Editing a minibinder against an integrating conjugative element protein

The target is an integrating conjugative element protein from Haemophilus paracuniculus.

Target sequence: MVVYTTSNYPLEQKGFADQIYFLDEVEKLEEAFGKALSENPATAEKQAQALLQSEQGKQFQARLQQAYQGIADGWRNGVMKVPAVVFYPENAEPLVIYGETNVAKAVQRYKSRF

Starting binder sequence: QVTVSSSNPFSVDSLRQLMRAFRRAFEEILRDKGKDEDEIYEITIKLENGEEVTFTGTPIQLFKNFIKLLFKLLQ

Here is the predicted structure of the unmutated complex.
């Protein structure tokens, strides 16, 4: 079970999800990168170089990679809007439940249909 | 893969432009193209300073190559 959301739709009972993706994370990482830098171009360049080569930069790279993976996976699974909880029945097409932020309730709704 | 047609080091402003432009192009490909995860796509980004960057590959390859490039540009 995979959950797709944005920061505007906080999740409850997240422990039921195998994977959670925030589809607005790429844009947020772009904004954070830009805001962390000086308006002086020479200083900003040195700050960006130091950041991208640091431990913080490695975390930024990992977060960016996971954020893009979420966009690609959502596309692959046909996710059209958020919040979305995607279930993988054994011998059927994936099932998507939209509009539910409580993951445990999404699981109950899924089980009541199957 | 990535092709860079520039003789100059990238500035921070060029990196900001690249990140935003890549995101928009990537999302457009996913929204407006077919859902064939094995199909090869091309993203070409022309920066305001005249520099040009081209990414080629499947959707997974596109963002992975972009992230590798971003991490390498400021070594």
């Amino acid at each position: 079970m995979v959950v797709y959301t944005t920061s505007n739709y906080p999740l409850e009972q997240k422990g039921f999800a195998d994977q959670i993706y925030f589809l607005d994370e790429v844009e947020k990482l772009e904004e954070a990168f830009g805001k962390a830098l000086s308006e002086n171009p020479a200083t900003a360049e040195k700050q960006a170089q130091a950041l991208l080569q640091s431990e913080q930069g490695k975390q930024f790279q990992a977060r960016l990679q996971q954020a893009y993976q979420g966009i690609a996976d959502g596309w692959r699974n046909g996710v059209m809007k958020v919040p979305a909880v995607v279930f993988y029945p054994e011998n059927a097409e994936p099932l998507v439940i939209y509009g539910e932020t409580n993951v445990a309730k999404a699981v109950q709704r899924y089980k009541s249909r199957f | 893969q990535v092709t860079v047609s520039s003789s100059n080091p990238f500035s921070v402003d060029s990196l900001r432009q690249l990140m935003r432009a890549f995101r928009r192009a990537f999302e457009e490909i996913l929204r407006d193209k077919g859902k064939d995860e094995d199909e090869i796509y091309e993203i070409t980004i022309k920066l305001e300073n005249g520099e040009e960057v081209t990414f080629t590959g499947t959707p997974i390859q596109l963002f992975k190559n972009f992230i590798k490039l971003l991490f390498k540009l400021l070594q």

All structures and outcomes here are computed predictions, untested by experiment.

1. Would the R20S variant bind the target less well than the starting design? Prediction: No, about as well. On the binder's first helix, R20 only grazes target E30, while the shorter serine forms a hydrogen bond with it. The new bond brings no evident advantage, so the starting design remains the incumbent, the best design so far and the basis for the next step.

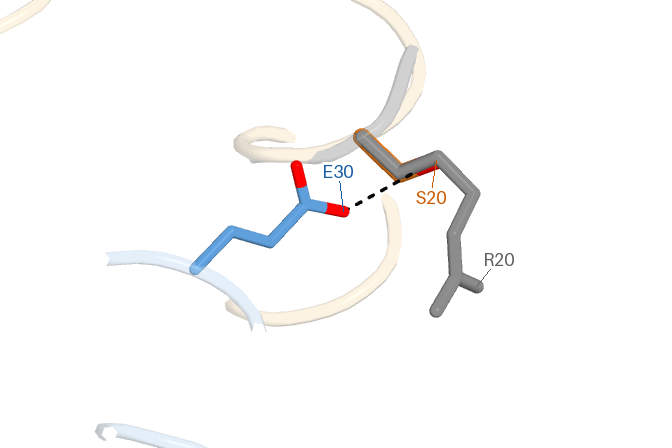
R20S beside target E30, with the old side chain in gray, the new one in orange and the target in blue. The close-ups each come from a single predicted structure, whose polar contacts are dashed; the text follows the consensus of the predictions, so the two can differ.

2. Does I60Q tend to improve or spoil binding to the target? Prediction: It tends to improve it. On the binder's second helix, I60 sits at the edge of contact with target Q69, A72 and R76. Glutamine offers an amide that hydrogen-bonds to Q69, which probably suits this largely polar spot better than a hydrocarbon does. I60Q is carried forward.

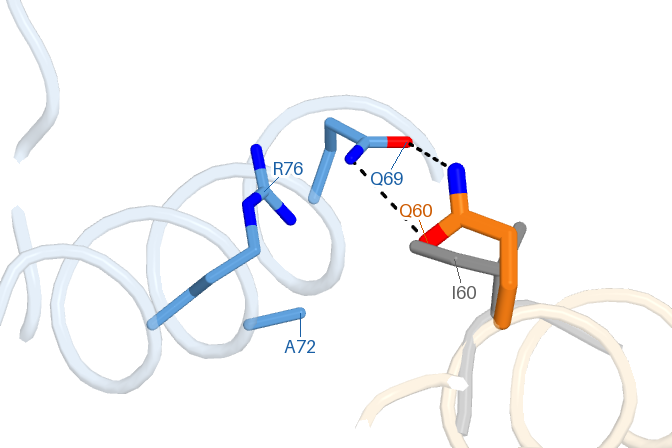
I60Q with target Q69, A72 and R76.

3. How would you characterise the binding outcome of V12T/R16E? Prediction: Severely impaired binding. In the incumbent's first helix, V12 rests against target A44 and E45, and R16 against F33 and G34. The variant cannot be placed reliably on the target, so its contacts are unknown. A new hydroxyl and a negative charge may be unwelcome on this mostly nonpolar patch, but their effects cannot be separated. Neither edit is kept.

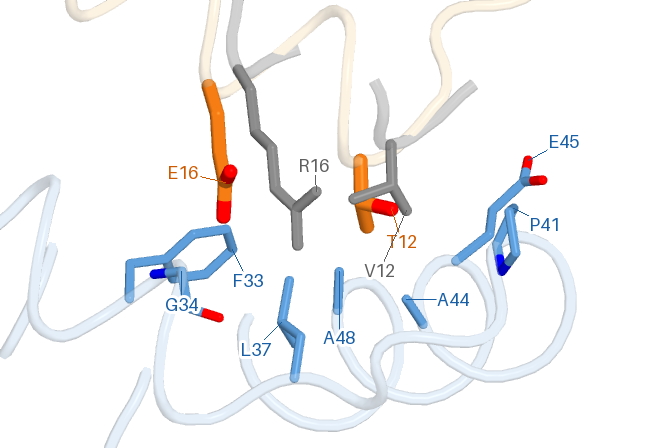
V12T/R16E with target F33, G34, A44, E45 and their neighbours.

4. What happens to affinity for the target when K35R/F63W/F71Y is introduced? Prediction: Affinity falls sharply. Binder loop residue K35 lies against target W75, which arginine hardly reaches. On the second helix, W63 keeps target Y68 and Q69 and adds Q65, while Y71 gives up target F60 and hydrogen-bonds to the backbone of G57. The bond from binder Q60 to target Q69 also disappears. The larger rings may shift the helix, though no single edit can be blamed. The incumbent stands.

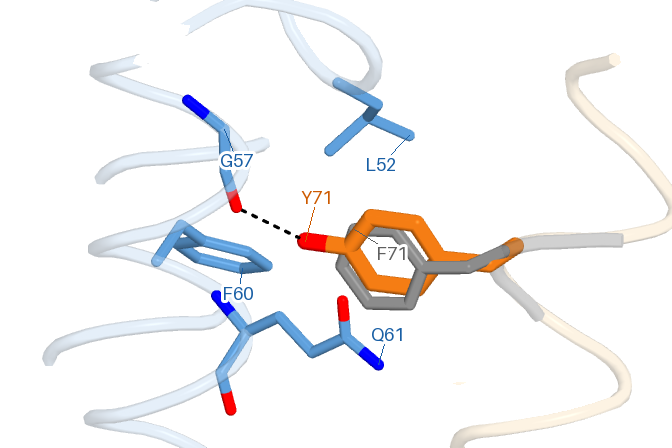
F71Y with target L52, G57, F60 and Q61.

5. Is D13F/R16L a neutral change as far as binding goes? Prediction: No, it is beneficial. On the first helix, D13 has no lasting contact, whereas phenylalanine settles onto target P41 and A44. Binder L16 keeps the arginine's contact with target G34 but not F33, and binder V12 now reaches F33 and A48. Covering more nonpolar surface is a plausible source of the gain, with credit going to the pair. Both edits are carried forward.

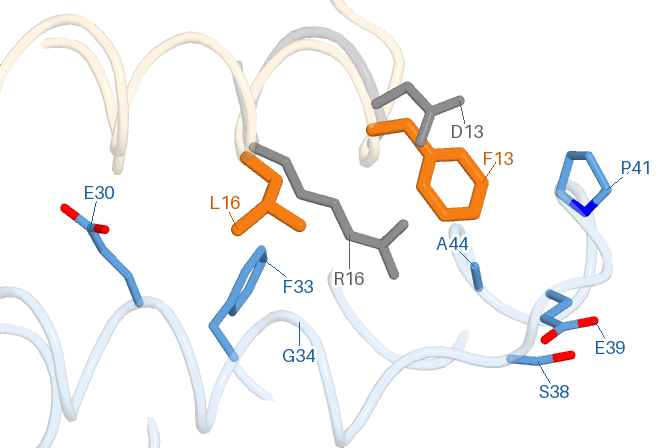
D13F/R16L with target residues including F33, G34, P41 and A44.

6. Is the E37P variant a weaker or stronger partner for the target? Prediction: Apparently neither. Binder loop residue E37 touches target W75 and R76 and forms a salt bridge with R76. Proline only leans on R76. The salt bridge seems dispensable here, perhaps because water competes for these charges or because a stiffer loop compensates. The incumbent keeps E37.

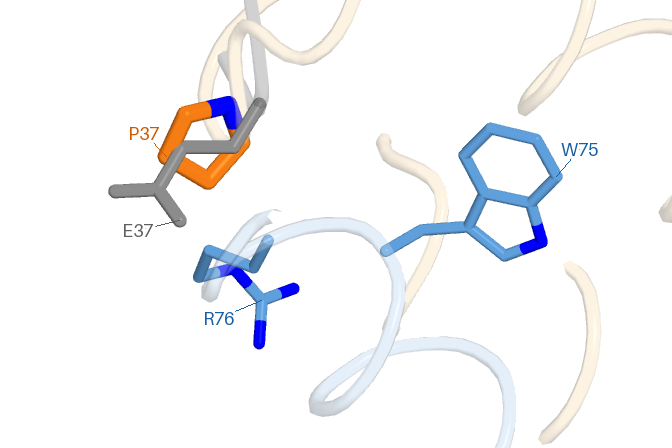
E37P with target W75 and R76.

7. Would the F13S/E37P/F71E variant bind less well than the incumbent? Prediction: Yes, less well. Binder S13 loses target P41 and A44, and P37 only brushes target R76. Where binder F71 meets target L52, F60 and Q61, glutamate retains only Q61. Since E37P alone is neutral, removal of one or both aromatic rings from nonpolar surface is the likelier cause. The edits are discarded.

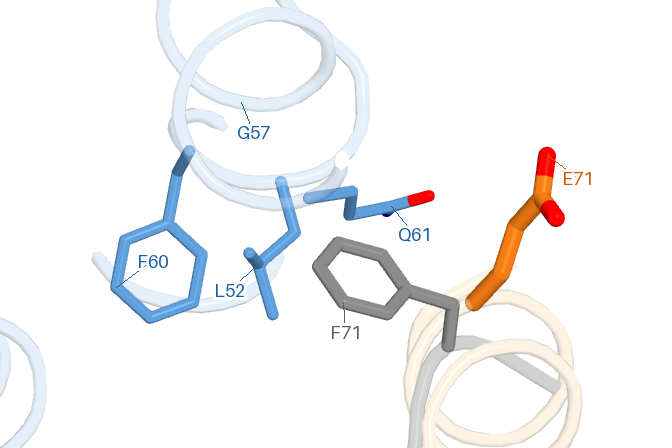
F71E with target L52, G57, F60 and Q61.

8. Does V12Y/F63T tend to improve or spoil binding? Prediction: It tends to spoil it badly. Binder V12 nestles among target F33, L37, A44, E45 and A48, but tyrosine meets only E45, and neighbouring binder F13 comes away from target P41 and A44. Binder T63 keeps target Y68 and loses Q69. Tyrosine may be too large for the valine's niche, although the threonine could also contribute. Neither is kept.

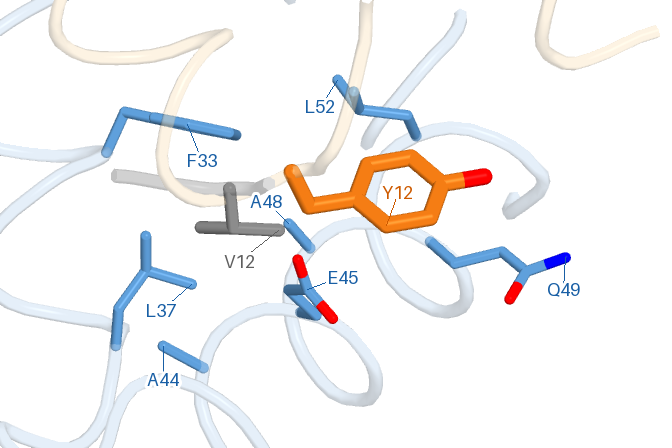
V12Y with target residues including F33, L37, A44, E45 and A48.

9. How would you characterise the binding outcome of M19P/L30A? Prediction: Greatly impaired binding. Along the incumbent's first helix, M19 lies against target E30, F33 and F60, and L30 against target I71 and W75. The variant has no trustworthy bound arrangement. Proline lacks the backbone hydrogen that a helix needs, and alanine removes most of the leucine side chain, so both fold and fit may suffer. The incumbent is unchanged.

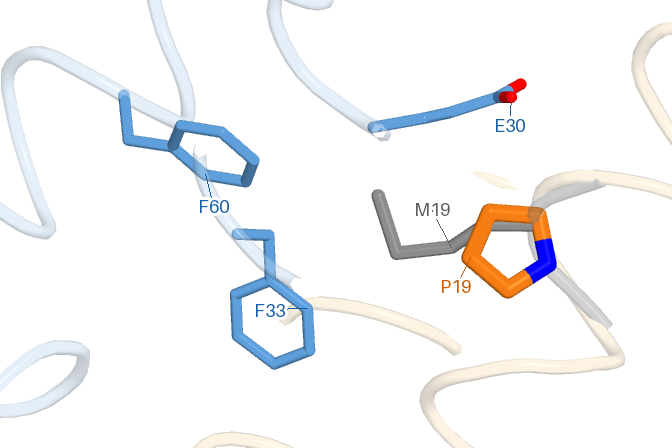
M19P, with the variant laid onto the earlier design's pose, beside target E30, F33 and F60.

10. What happens to affinity when E27L is introduced into the binder? Prediction: Affinity holds steady. Binder E27, on the first helix, skims target I71, and leucine makes fuller contact with it. The pairing is chemically sensible, but the extra nonpolar contact appears too minor to matter. The edit is not adopted.

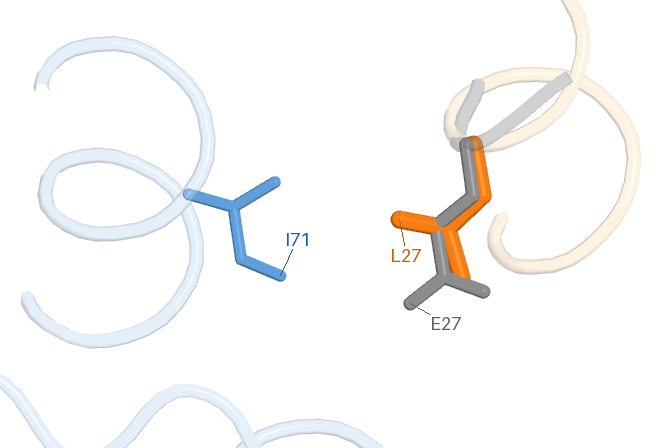
E27L beside target I71.

11. Is L16W a neutral change as far as binding goes? Prediction: No, it is detrimental. Tryptophan keeps the leucine's contact with target G34 and hydrogen-bonds to the backbone of target E30, a residue that binder R20 now also presses against. However, binder F13 loses target P41 and A44. The bulky ring seems to gain its local contacts at the expense of more useful ones nearby. L16 stays.

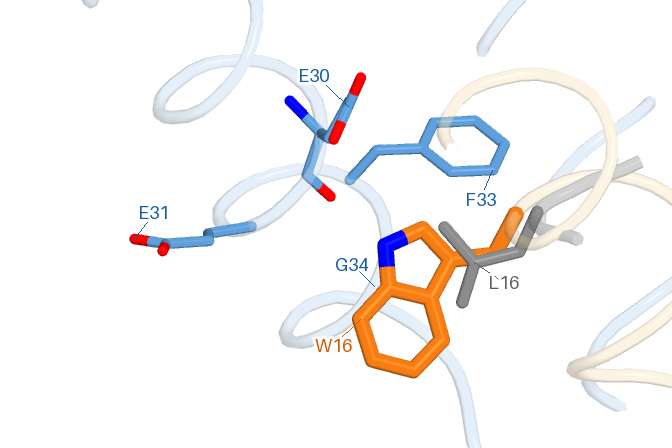
L16W with target E30, E31, F33 and G34.

12. Is the F63M/L74Q variant a weaker or stronger partner for the target? Prediction: Much weaker, it appears. Binder M63 retains target Y68 and Q69 and adds A72. At the end of the second helix, Q74 touches target L52 as leucine does and adds a backbone hydrogen bond to target Q53. These contacts do not explain the large loss. Both edits are dropped.

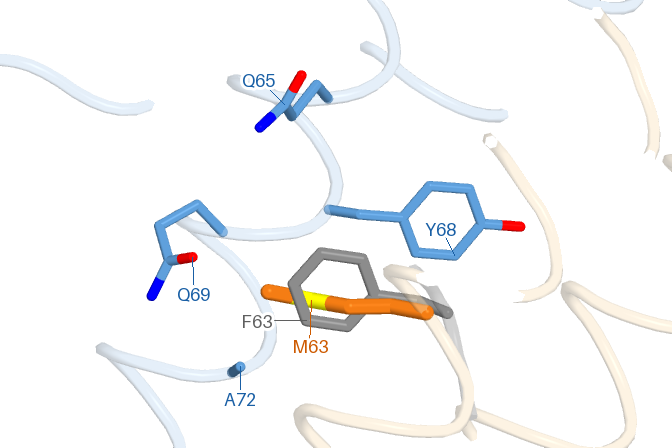
F63M with target Q65, Y68, Q69 and A72.

13. Would the R23E/E27M/F71I variant bind less well than the incumbent? Prediction: Yes, far less well. Binder R23, on the first helix, lies across target V26, E27 and E30 and forms a salt bridge with E30. Glutamate instead puts a negative charge near those same acidic residues. Binder M27 gains target I71 as binder L30 loses it, and the isoleucine at binder position 71 lets go of target L52 and F60. Charge repulsion is a likely contributor, alongside the lost packing. The incumbent stands.

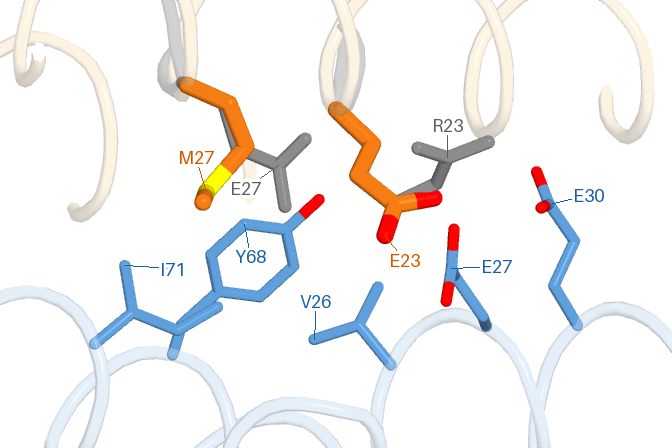
R23E/E27M with target V26, E27, E30, Y68 and I71.

14. Does F13D/F26P/P59N tend to improve or spoil binding? Prediction: It tends to spoil it severely. In the incumbent, F13 covers target P41 and A44, F26 meets target Y68 and I71, and P59, on the second helix, touches target W75. No dependable placement emerges for the variant. Proline may break the first helix while the other edits turn nonpolar contacts polar, but their shares are unknown. None is kept.

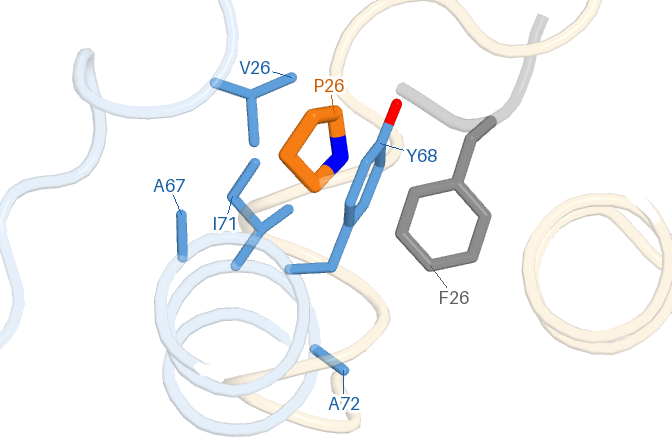
F26P, with the variant superimposed on the earlier design's pose, near target V26, Y68 and I71.

15. How would you characterise the binding outcome of L16I/K35E/F63I? Prediction: Impaired binding. Binder position 16 moves from target G34 to F33, and I63 retains target Y68 without Q69. Binder E35 scarcely reaches target W75, where lysine lies against it, and binder P59 loses W75 too. Uncovering that tryptophan may be part of the cost, though this step isolates no edit. The incumbent remains.

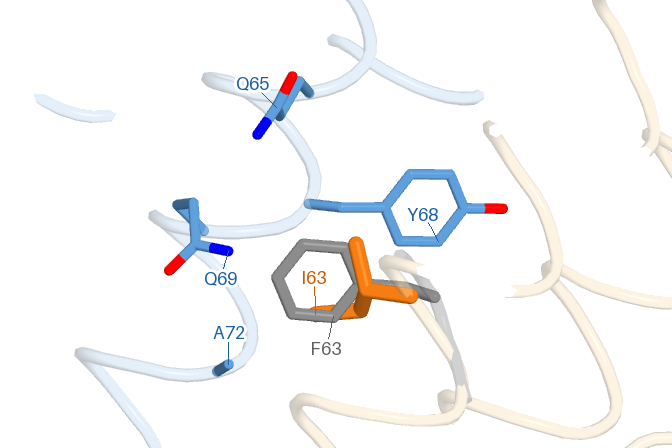
F63I with target Q65, Y68, Q69 and A72.

16. What happens to affinity when F13Y/K35M/K64S is introduced? Prediction: Affinity falls steeply. Binder Y13 keeps target P41 and A44 and adds a hydrogen bond to the backbone of S38, while M35 still meets target W75. On the second helix, S64 gives up the lysine's faint contact with target Q65 and Q69. Elsewhere, binder L30 loses target I71. Such modest changes leave the size of the drop unexplained. The edits are set aside.

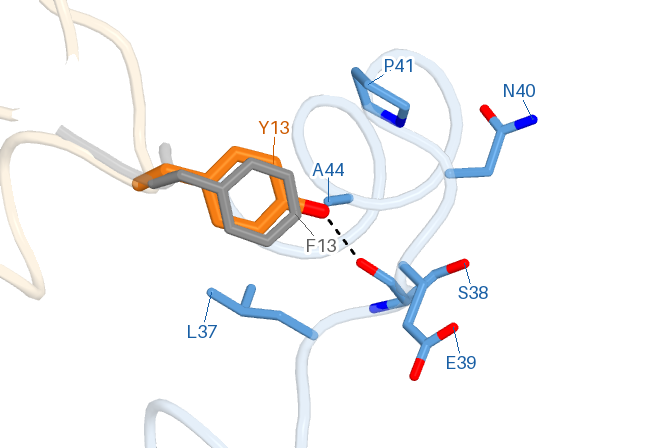
F13Y with target S38, P41, A44 and nearby residues.

17. Is K33N/K35P/L74Y a neutral change as far as binding goes? Prediction: No, it is beneficial. In the binder's loop, K33 has no stable contact, whereas N33 makes a backbone hydrogen bond to target W75, and P35 reaches target R76 as well as W75. Binder L74 touches only target L52, but tyrosine spreads over E45, A48, Q49 and L52, with a hydrogen bond to E45 and a backbone one to Q53. Binder F71 also gains target G57. A firmer loop, a broad ring with a polar tip, or both could explain the gain. All three edits are carried forward.

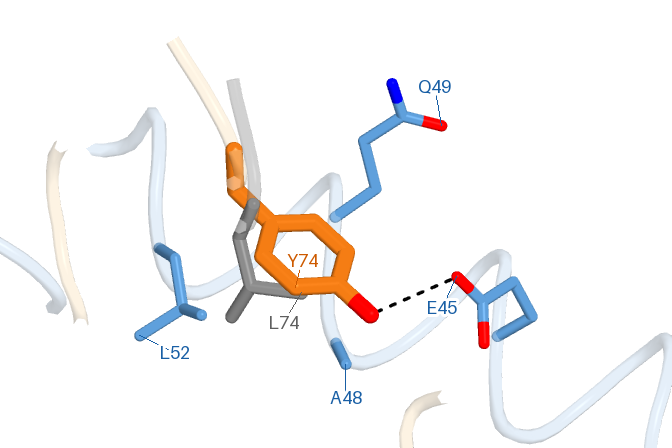
L74Y with target E45, A48, Q49 and L52.

18. Is the P59V/L70V/Q75N variant a weaker or stronger partner for the target? Prediction: Apparently neither. Binder V59 keeps the proline's contact with target W75 and adds A72. On the same helix, V70 loses the leucine's marginal contact with target L52 and L64, and F71 loses target G57. The binder's terminal residue stays at the fringe, near target Q53. These small gains and losses may cancel or simply matter little. The incumbent is retained.

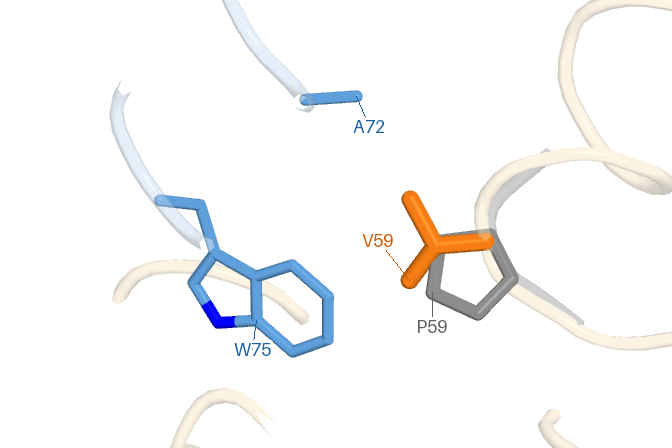
P59V with target A72 and W75.

19. Would the E27R/F63I variant bind less well than the incumbent? Prediction: No, about as well. Binder E27 only skims target I71, while arginine lies against it, forms a salt bridge with the target's own E27 and hydrogen-bonds to the backbone of target L23. Binder I63 keeps target Y68 but loses Q69, and binder F71 loses target G57. The arginine may offset a cost at position 63, or both edits may be nearly neutral. Neither is adopted.

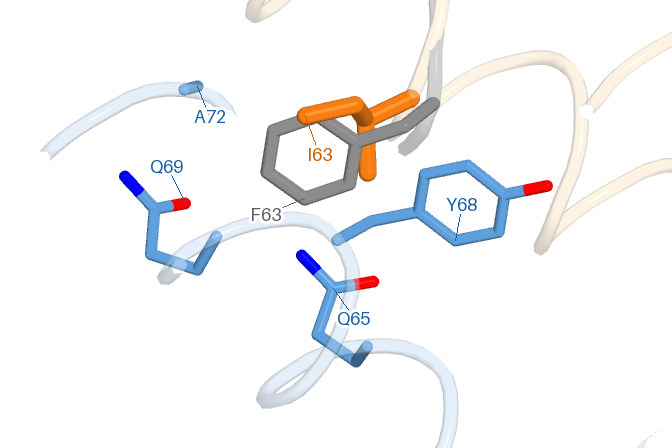
F63I beside target Q65, Y68, Q69 and A72.

The best design overall is the incumbent from step 17, which carries D13F/R16L/K33N/K35P/I60Q/L74Y. It is predicted to bind far better than the starting design, and its interface is modelled with confidence.

Final binder sequence: QVTVSSSNPFSVFSLLQLMRAFRRAFEEILRDNGPDEDEIYEITIKLENGEEVTFTGTPQQLFKNFIKLLFKLYQ

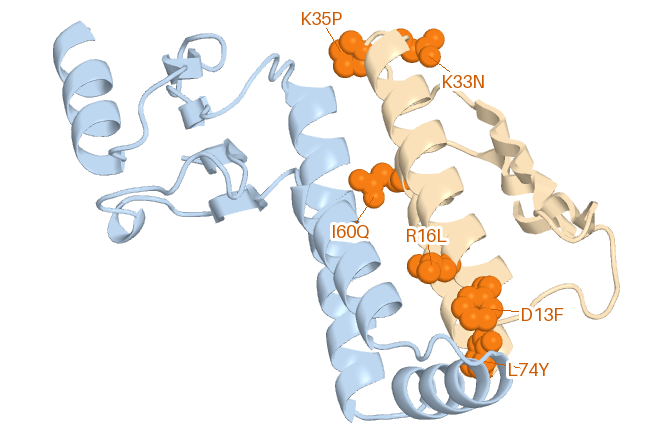
The whole final complex, with the target in pale blue, the binder in pale orange and the side chains that differ from the start as orange spheres.

For this target, the predictions favor a long, mostly nonpolar binding face with a few well-placed polar groups. On the binder's first helix, that means compact V12 among target F33, L37, A44 and A48, phenylalanine at 13 over target P41 and A44, and leucine rather than tryptophan at 16. Binder M19, F22, F26 and L30 continue the hydrophobic strip across target F60, Y68, I71 and W75, while R23 supplies a positive charge beside target E27 and E30.

On the second helix, the favored design sets hydrophobic F63, F66, I67 and F71 along the target from L52 to Q69, with Y74 reaching target E45. Glutamine is preferred to isoleucine at binder position 60, although its hydrogen bond is not among the final design's steady contacts. Binder N33, P35 and P59 gather around target W75. The choices at binder positions 13, 33, 35 and 74 rest on combined edits, so their individual worth is uncertain.

The predictions disfavor bulk that draws binder F13 off the target. With the same caution about combined edits, they also disfavor proline within the first helix, a negative charge at binder position 23, and replacement of binder V12 or F71. An added hydrogen bond or contact does not ensure better predicted binding, particularly when existing packing is lost with it.